# Side-chain changes in a nanobody directed at a YbaB/EbfC family protein

The site on this target, a YbaB/EbfC family nucleoid-associated protein from a Candidatus Dojkabacteria bacterium, posed a problem of mixed chemistry. Its largely helical surface placed methionines and leucines among lysines and glutamate, so a binder had to cover nonpolar groups without stranding nearby charges. All structures and outcomes here were computed, and no affinity was measured.

Target sequence: MGIMNVPKAMYKAQQAKKQMSKIQVAGTSGSVSILMNGLNEIVEIEIDEEGLTDSDTISRDEFEKILKKLKDQFKNAMSDAKEQLEKEMMNSANLDDIKEMLGL

Starting nanobody: EVQLLESGGGLVQPGGSLRLSCAASGRTDGILWMAWFRQAPGKERELVSEIDRDGTIKYADSVKGRFTISRDNSKNTLYLQMNSLKPEDTAVYYCNALTYSDLGFQLYWGQGTLVTVSS

This is the structural model for those sequences.
């Protein structure tokens, strides 16, 4: 990676990052879904509120239980998303894109 | 984290052979790609040979037909068999691994092993 090719190398690295960001996986647990991409970034978090409660009102005790449940589901969904992403990257990632992204 | 330890360098006469080893330890199940690089005195580091997770192998033109890369996945060890060595092969040879984990992509380098080809 020579100095004379820095602008071209930066352009190729940026395009390689764009391709890696198109690789996306979802992790889920209960009401929580987390979408992650090949750059190990969280793209979206979805929470199915109806799966937590379908009542118009809830007590403070019920609210606290829902929050605890949601925290556990988020942790589990993150773990699932990371596992799915590792599998996808190990099996499907384009090594030429990765090399260009890292300047190799 | 991955640690890479090279061995097998030394002094050899032209036409001789050496076998380099690179033992990988730590979190090695995320390794996507391993490679040998070398850096000769006064020159930039250059790729010598690489092997990816699927077993696809590539060589620099200057070493094709003389060097053979291989990997023993059960031992997490990368090898470079160097035959018909020439004085221009004199360099520090480095092992390199590309990994993916929950920390993203990471590159790891060994400390290097010196190969000197001289009569």
């Amino acid at each position: 990676m020579g100095i004379m090719n820095v602008p071209k190398a930066m352009y190729k690295a940026q395009q390689a990052k764009k391709q890696m960001s198109k690789i996306q996986v979802a992790g889920t647990s209960g009401s929580v879904s987390i979408l992650m991409n090949g750059l190990n970034e969280i793209v979206e978090i979805e929470i199915d509120e109806e799966g937590l409660t379908d009542s118009d009102t809830i007590s403070r005790d019920e609210f606290e239980k829902i929050l605890k449940k949601l925290k556990d589901q988020f942790k589990n969904a993150m773990s699932d998303a990371k596992e799915q992403l590792e599998k996808e990257m190990m099996n499907s990632a384009n090594l030429d894109d990765i090399k260009e992204m890292l300047g190799l | 984290e991955v640690q890479l330890l090279e061995s097998g360098g030394g002094l050899v006469q032209p036409g001789g052979s050496l076998r380099l080893s690179c033992a990988a330890s730590g979190r090695t199940d995320g390794i996507l790609w391993m490679a040998w690089f070398r850096q000769a005195p006064g020159k930039e580091r250059e790729l010598v040979s690489e092997i990816d997770r699927d077993g696809t192998i590539k060589y620099a033109d200057s070493v094709k037909g003389r060097f053979t890369i291989s990997r023993d996945n059960s031992k997490n060890t990368l090898y470079l068999q160097m035959n018909s060595l020439k004085p221009e092969d004199t360099a520090v040879y480095y092992c390199n691994a590309l990994t993916y984990s929950d920390l993203g992509f990471q590159l790891y380098w060994g400390q290097g092993t010196l190969v000197t080809v001289s009569s």

Residues were numbered sequentially along each chain, rather than by an antibody scheme. Every change was made in the binder, on the running best. This was initially the starting design, which could not be placed reliably on the target.

## Trial 1: R53→K/D102→S/L107→I

The R53→K/D102→S/L107→I variant was predicted to bind about as tightly as the running best. It kept the positive charge at CDR2 position 53, removed an acid from CDR3 and swapped a leucine there for its isomer. The binding geometry stayed uncertain, and the changes were dropped.

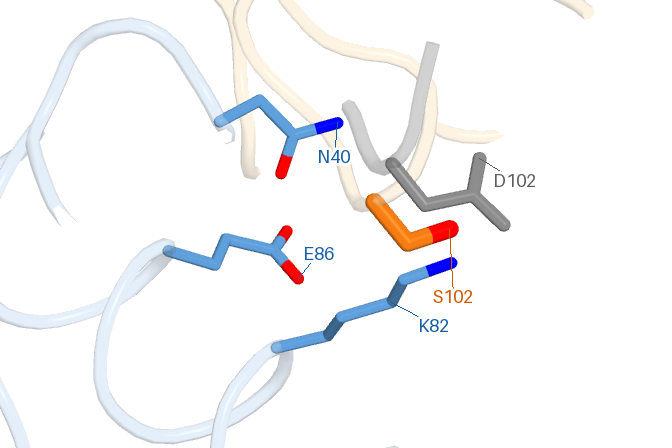
D102→S near target N40, K82 and E86, with the old side chain gray, the new one orange and target residues blue. Each close-up shows one of several predicted models, with close polar atoms joined by dashes; the text follows the consensus of the predictions, so the two can differ.

## Trial 2: Y100→G

In the prediction, Y100→G made for a worse binder. Neither design had a dependable pose, so contacts could not explain this. Glycine may have deprived CDR3 of useful aromatic surface or loosened the loop. Tyrosine was retained.

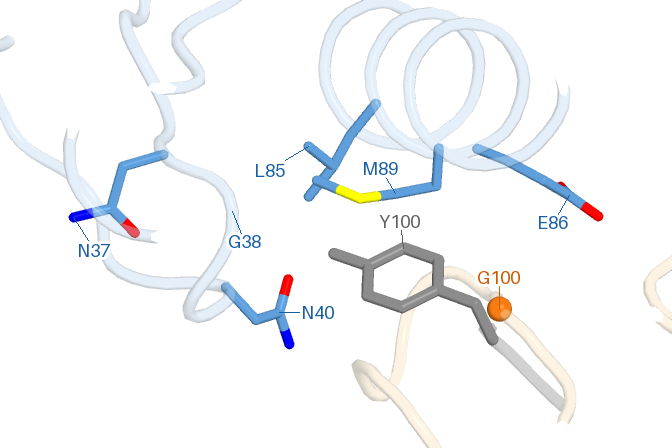
Y100→G with target N40, L85, E86 and M89.

## Trial 3: L103→E

Following L103→E, modelled binding was about as strong as before. An acid in place of this nonpolar CDR3 side chain left the binder's position unresolved, and the change was not kept.

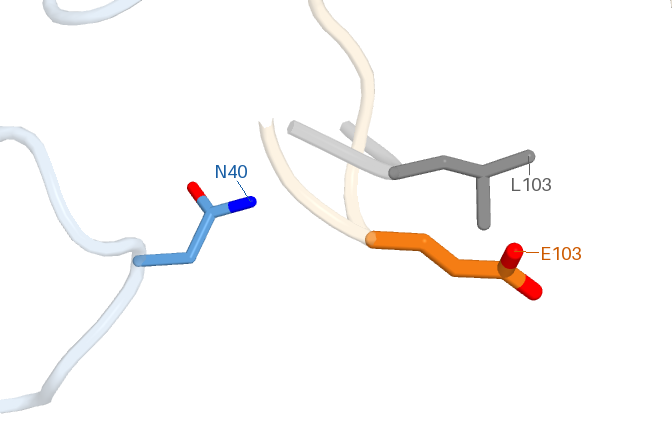
L103→E beside target N40.

## Trial 4: D29→G/G30→D/D102→Y

Computed binding was essentially unaltered by D29→G/G30→D/D102→Y. These changes shifted an acid one place along CDR1 and replaced another in CDR3 with an aromatic ring. No credible interface emerged, and the starting design remained the running best.

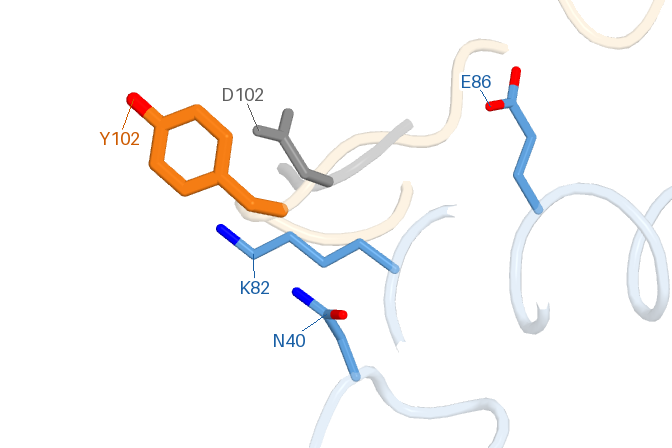
D102→Y with target N40, K82 and E86.

## Trial 5: L103→Y

The binder with L103→Y was expected to bind about as avidly as the running best. Like glutamate, tyrosine at this CDR3 position failed to settle the pose, which left the position's preferences unclear. Leucine stayed.

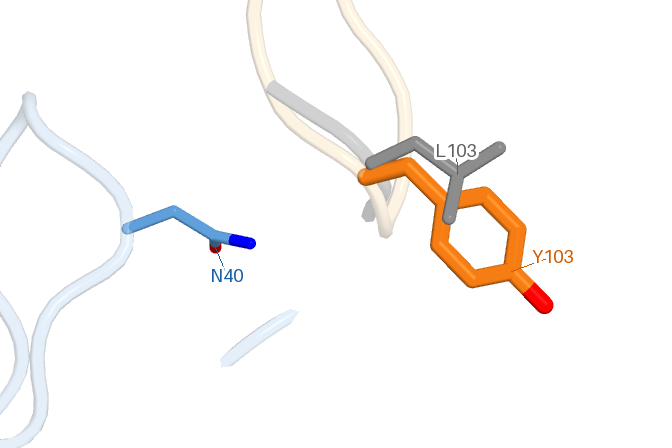
L103→Y beside target N40.

## Trial 6: L32→Q

When binding was computed for L32→Q, it roughly matched that of the running best. The neutral amide gave CDR1 a group able to form hydrogen bonds, but no partner could be assigned with confidence. The change was set aside.

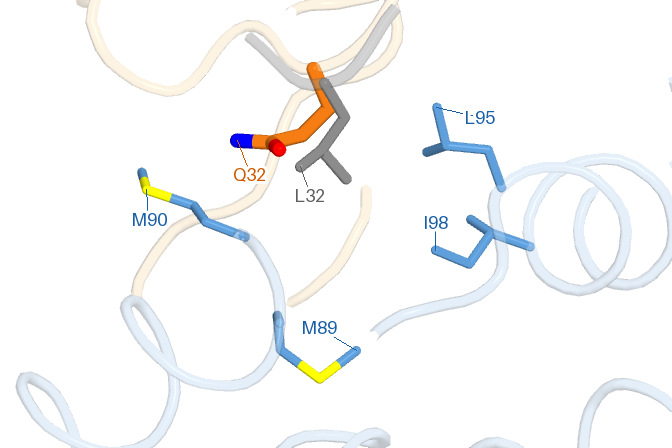
L32→Q with target M89, M90, L95 and I98.

## Trial 7: S101→R

Taken alone, S101→R was predicted to tighten binding. The serine design had lacked a reliable pose, whereas the new CDR3 arginine grazed target E86. A long cationic side chain near that acid may have helped orient the binder, although so light a contact explained little. This variant became the running best.

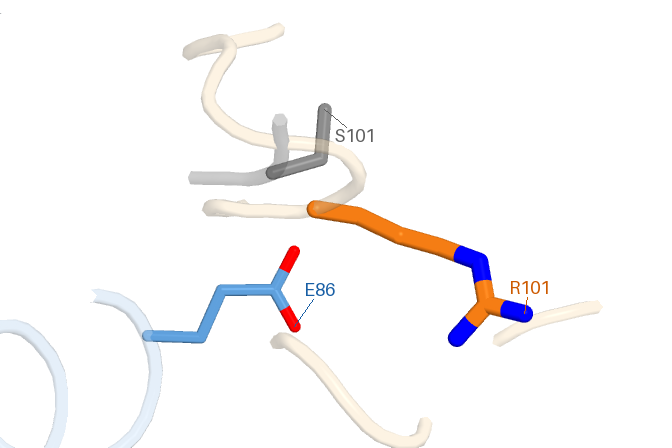
S101→R near target E86.

## Trial 8: L32→R

Against the target, L32→R made for a far better predicted binder. Leucine in CDR1 had rested against target M90. Arginine preserved that contact and added hydrogen bonds to the backbone of target M89 and A93. Its long stem and terminal donors probably let it cover the methionine while reaching backbone carbonyls. The shorter, neutral glutamine had not helped, though it was tested without R101.

Elsewhere, binder K58 no longer lay close to the like-charged target K99, which may also have contributed. Binder D102 lost a backbone hydrogen bond to target E86, and binder L103 lost contact with target L85. R32 was carried forward.

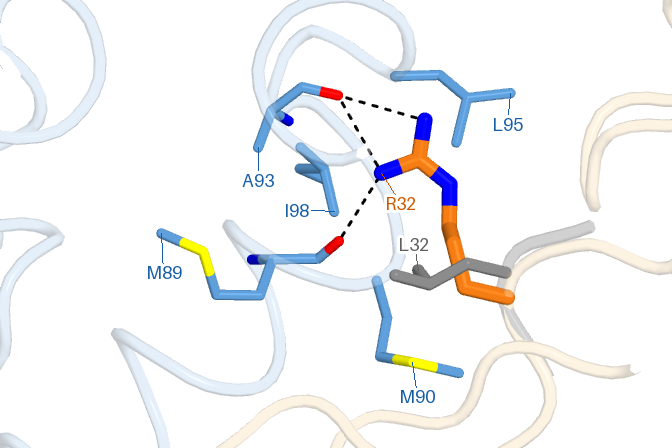
L32→R with target M89, M90, A93, L95 and I98.

## Trial 9: Y100→L

After Y100→L, the binder was predicted to bind more weakly. The CDR3 tyrosine had lain against target E86 and M89, and leucine reached both as well as M90. Binder D102 also regained its backbone hydrogen bond to target E86, while binder L103 met target L85 and E86.

These added contacts did not account for the decline. Together with the glycine result, it suggested that tyrosine's broad ring or its hydroxyl mattered. Y100 was kept.

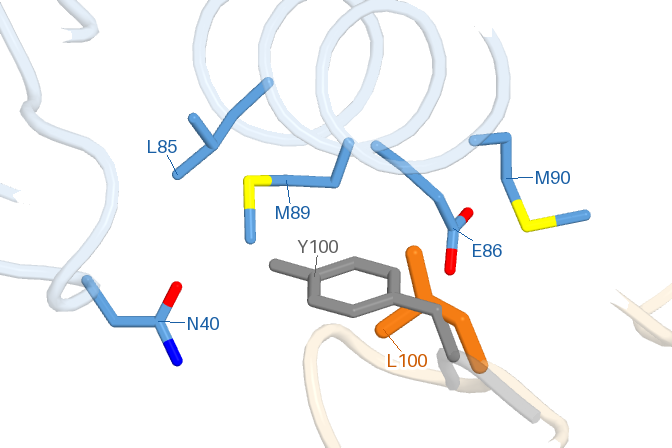
Y100→L with target N40, L85, E86, M89 and M90.

## Trial 10: W33→F

The calculation for W33→F gave nearly unchanged binding. Tryptophan in CDR1 had covered target L95, K99 and L104, while phenylalanine reached only the leucines. The smaller ring apparently preserved the useful nonpolar contact, but it offered no advantage and was not adopted.

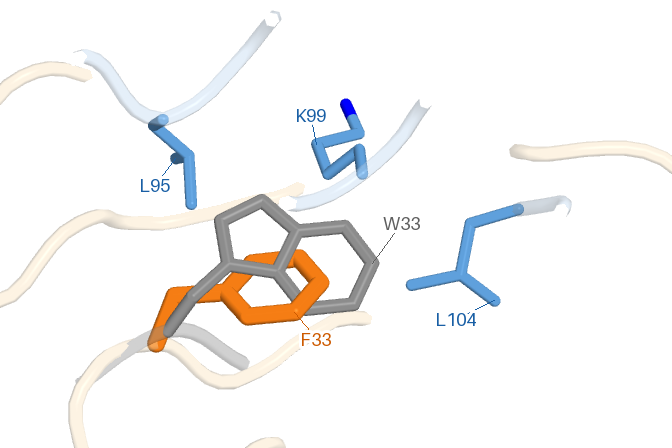
W33→F with target L95, K99 and L104.

## Trial 11: R32→I/D52→N/L103→G

The binder with R32→I/D52→N/L103→G was expected to bind far less avidly than the running best. In CDR1, isoleucine touched target M90 and L95 but could not make arginine's hydrogen bonds to the target backbone. In CDR2, N52 kept the aspartate's contact with target L95. In CDR3, L103 had made a backbone hydrogen bond to target N40 and nestled against N40 and K82, whereas glycine only brushed N40.

A new contact between binder F105 and target M20 did not compensate. The losses at positions 32 and 103 were both plausible causes, but could not be separated. All three changes were discarded.

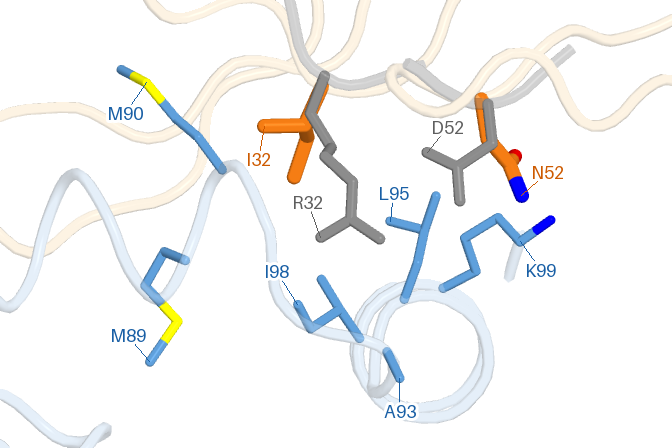
R32→I/D52→N with target M89, M90, A93, L95, I98 and K99.

## Trial 12: L98→N

On computational assessment, the L98→N variant bound far less strongly than the running best. The CDR3 leucine had made only light contact with target L95, I98 and L102, yet with asparagine the pose became unreliable. A polar amide was probably costly to bury beside this nonpolar cluster. Leucine was retained.

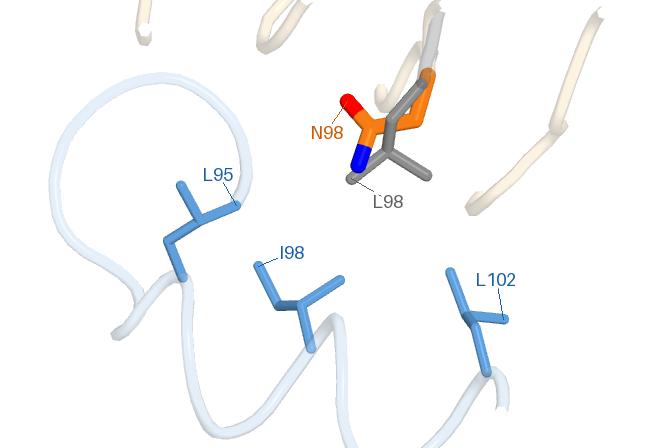
L98→N, laid onto the earlier design's pose, with target L95, I98 and L102.

## Trial 13: I31→W

By itself, I31→W was predicted to leave binding about as tight as in the running best. Both side chains merely skimmed target M90, suggesting that this CDR1 position lay at the rim. Binder R53 gained a hydrogen bond to target N91, and binder Y100 gained one to target N40 along with contact to M90. These brought no evident benefit, and isoleucine stayed.

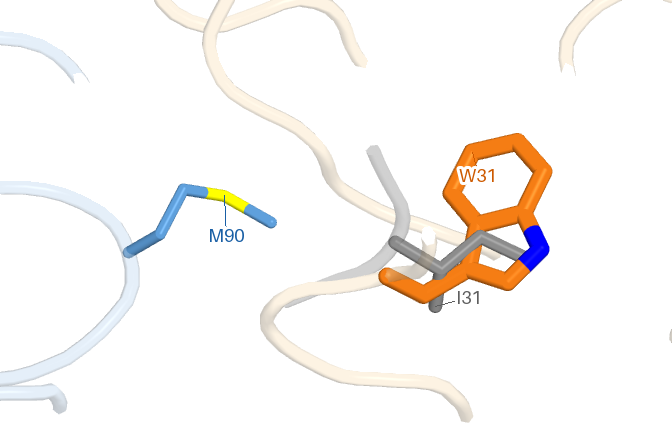
I31→W beside target M90.

## Trial 14: G30→K/N96→V/L98→I

G30→K/N96→V/L98→I made for a better binder in the model. In CDR1, G30 had scarcely reached target M90, whereas lysine formed a salt bridge with target E86. In CDR3, valine gave up N96's faint contact with target L104 and found no steady partner. Binder I98 sat against target I98, L102 and L104, replacing leucine's loose approach to L95, I98 and L102. Binder Y100 also gained contact with target M90.

Charge pairing and a closer nonpolar fit were both reasonable explanations, but no change was tested in isolation. All three entered the running best.

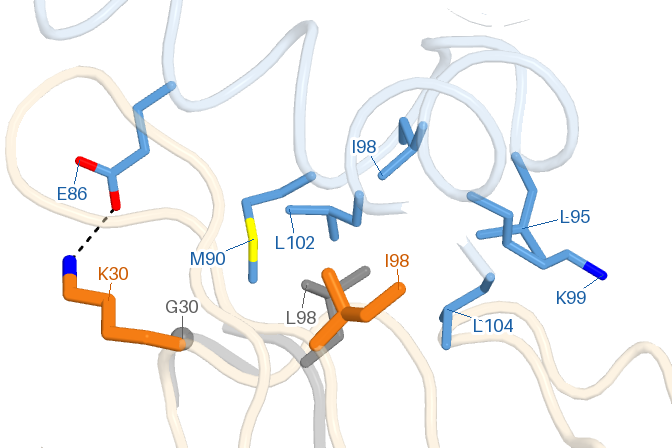
L98→I and G30→K with target E86, M90, L95, I98, K99, L102 and L104.

## Trial 15: F105→T

With F105→T, predicted binding became much weaker. The CDR3 phenylalanine had spanned target M89, I98 and L102, while threonine held only L102. The small, polar side chain probably left much of this hydrophobic patch uncovered. A new hydrogen bond from binder Y100 to target N40 did not offset the loss, and F105 was kept.

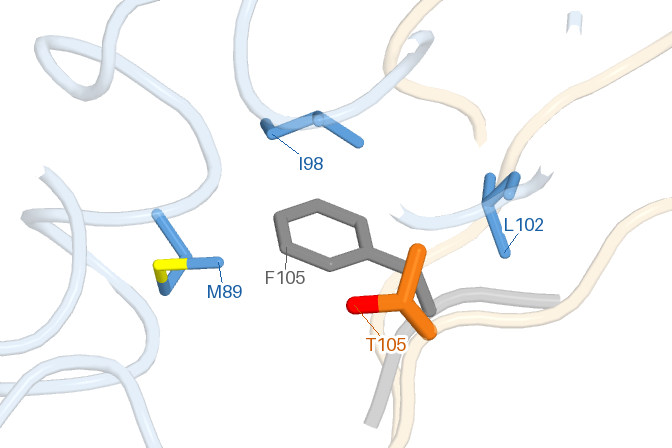
F105→T with target M89, I98 and L102.

## Trial 16: F105→V

Far weaker binding was computed for F105→V. Valine maintained contact with target I98 and L102 but fell short of M89, and binder Y100 again bonded to target N40. Because valine resembles threonine in shape but is nonpolar, the two results implied that this position needed the ring's size and reach as well as hydrophobicity. The running best was unchanged.

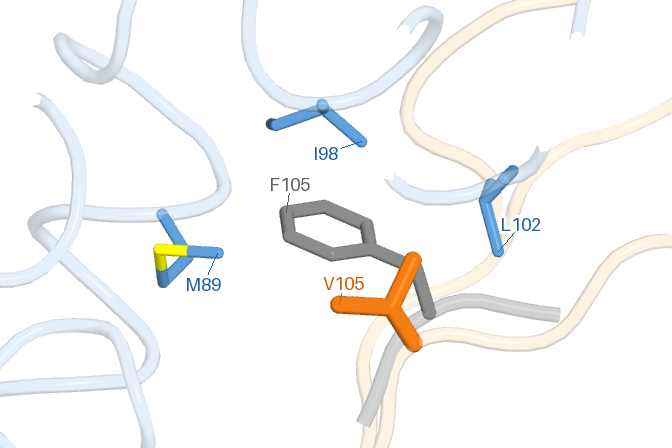
F105→V with target M89, I98 and L102.

## Trial 17: D52→T

The D52→T binder was expected to bind less avidly than the running best. The CDR2 aspartate had pressed against target L95, which threonine hardly reached, although binder W109 gained contact with target L104. The branched side chain may have fitted less well; any role for the lost charge was unresolved. D52 was retained.

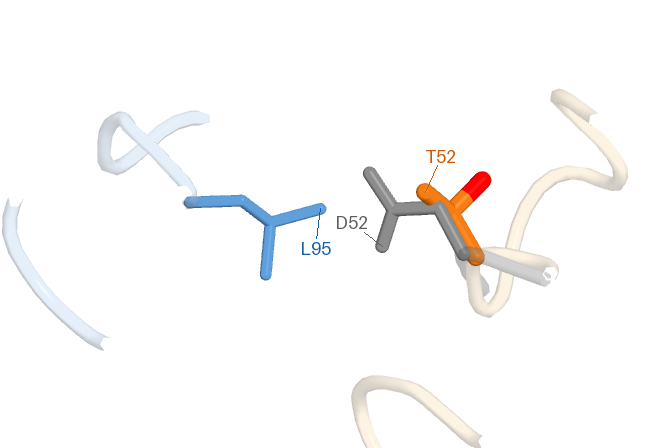
D52→T beside target L95.

## Trial 18: R32→L

In the assessment of R32→L, the variant was predicted to bind less strongly than the running best. Leucine kept the CDR1 contact with target M90 but lost arginine's hydrogen bonds to the backbone of M89, M90 and A93. Binder D52 also parted from target L95. The reversal supported the inference that arginine anchored the loop through the target backbone, and R32 was kept.

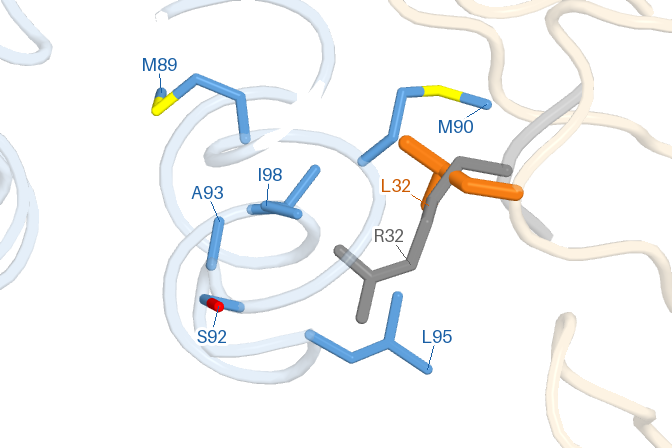
R32→L with target M89, M90, S92, A93, L95 and I98.

## The final design and what the target wants

The best design overall came from trial 14 and carried G30→K, L32→R, N96→V, L98→I and S101→R. It had a confidently modelled interface and was predicted to bind far better than the start.

Final nanobody: EVQLLESGGGLVQPGGSLRLSCAASGRTDKIRWMAWFRQAPGKERELVSEIDRDGTIKYADSVKGRFTISRDNSKNTLYLQMNSLKPEDTAVYYCVAITYRDLGFQLYWGQGTLVTVSS

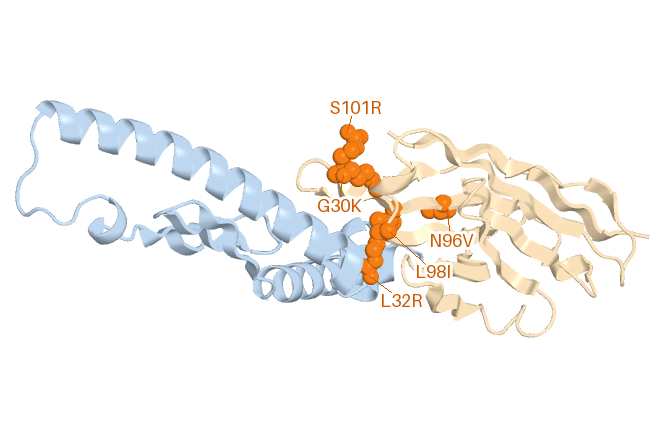
The whole final complex, with the target pale blue, the binder pale orange and side chains that differ from the start as orange spheres.

The predictions favored nonpolar coverage of target M89, L95, I98, L102 and L104. On the binder, this meant a large ring at 105, an aliphatic side chain at 98 and either tryptophan or phenylalanine at 33. Tyrosine was preferred at 100, against target E86, M89 and M90.

Among polar groups, the best-supported preference was arginine at binder position 32, bonding to the target backbone at M89, M90 and A93. Arginine was also favored at 101 for less clear reasons, and aspartate over threonine at 52. Salt bridges joined binder K30 to target E86 and binder E50 to target K99, while binder R53, L103 and L107 met target M90, N40/K82 and L104, respectively. The individual value of these last contacts was not established.

The predictions argued against small side chains at binder position 105, a polar amide at 98, glycine or leucine at 100, and purely nonpolar replacements for R32. Extra contacts alone did not reliably signal stronger predicted binding.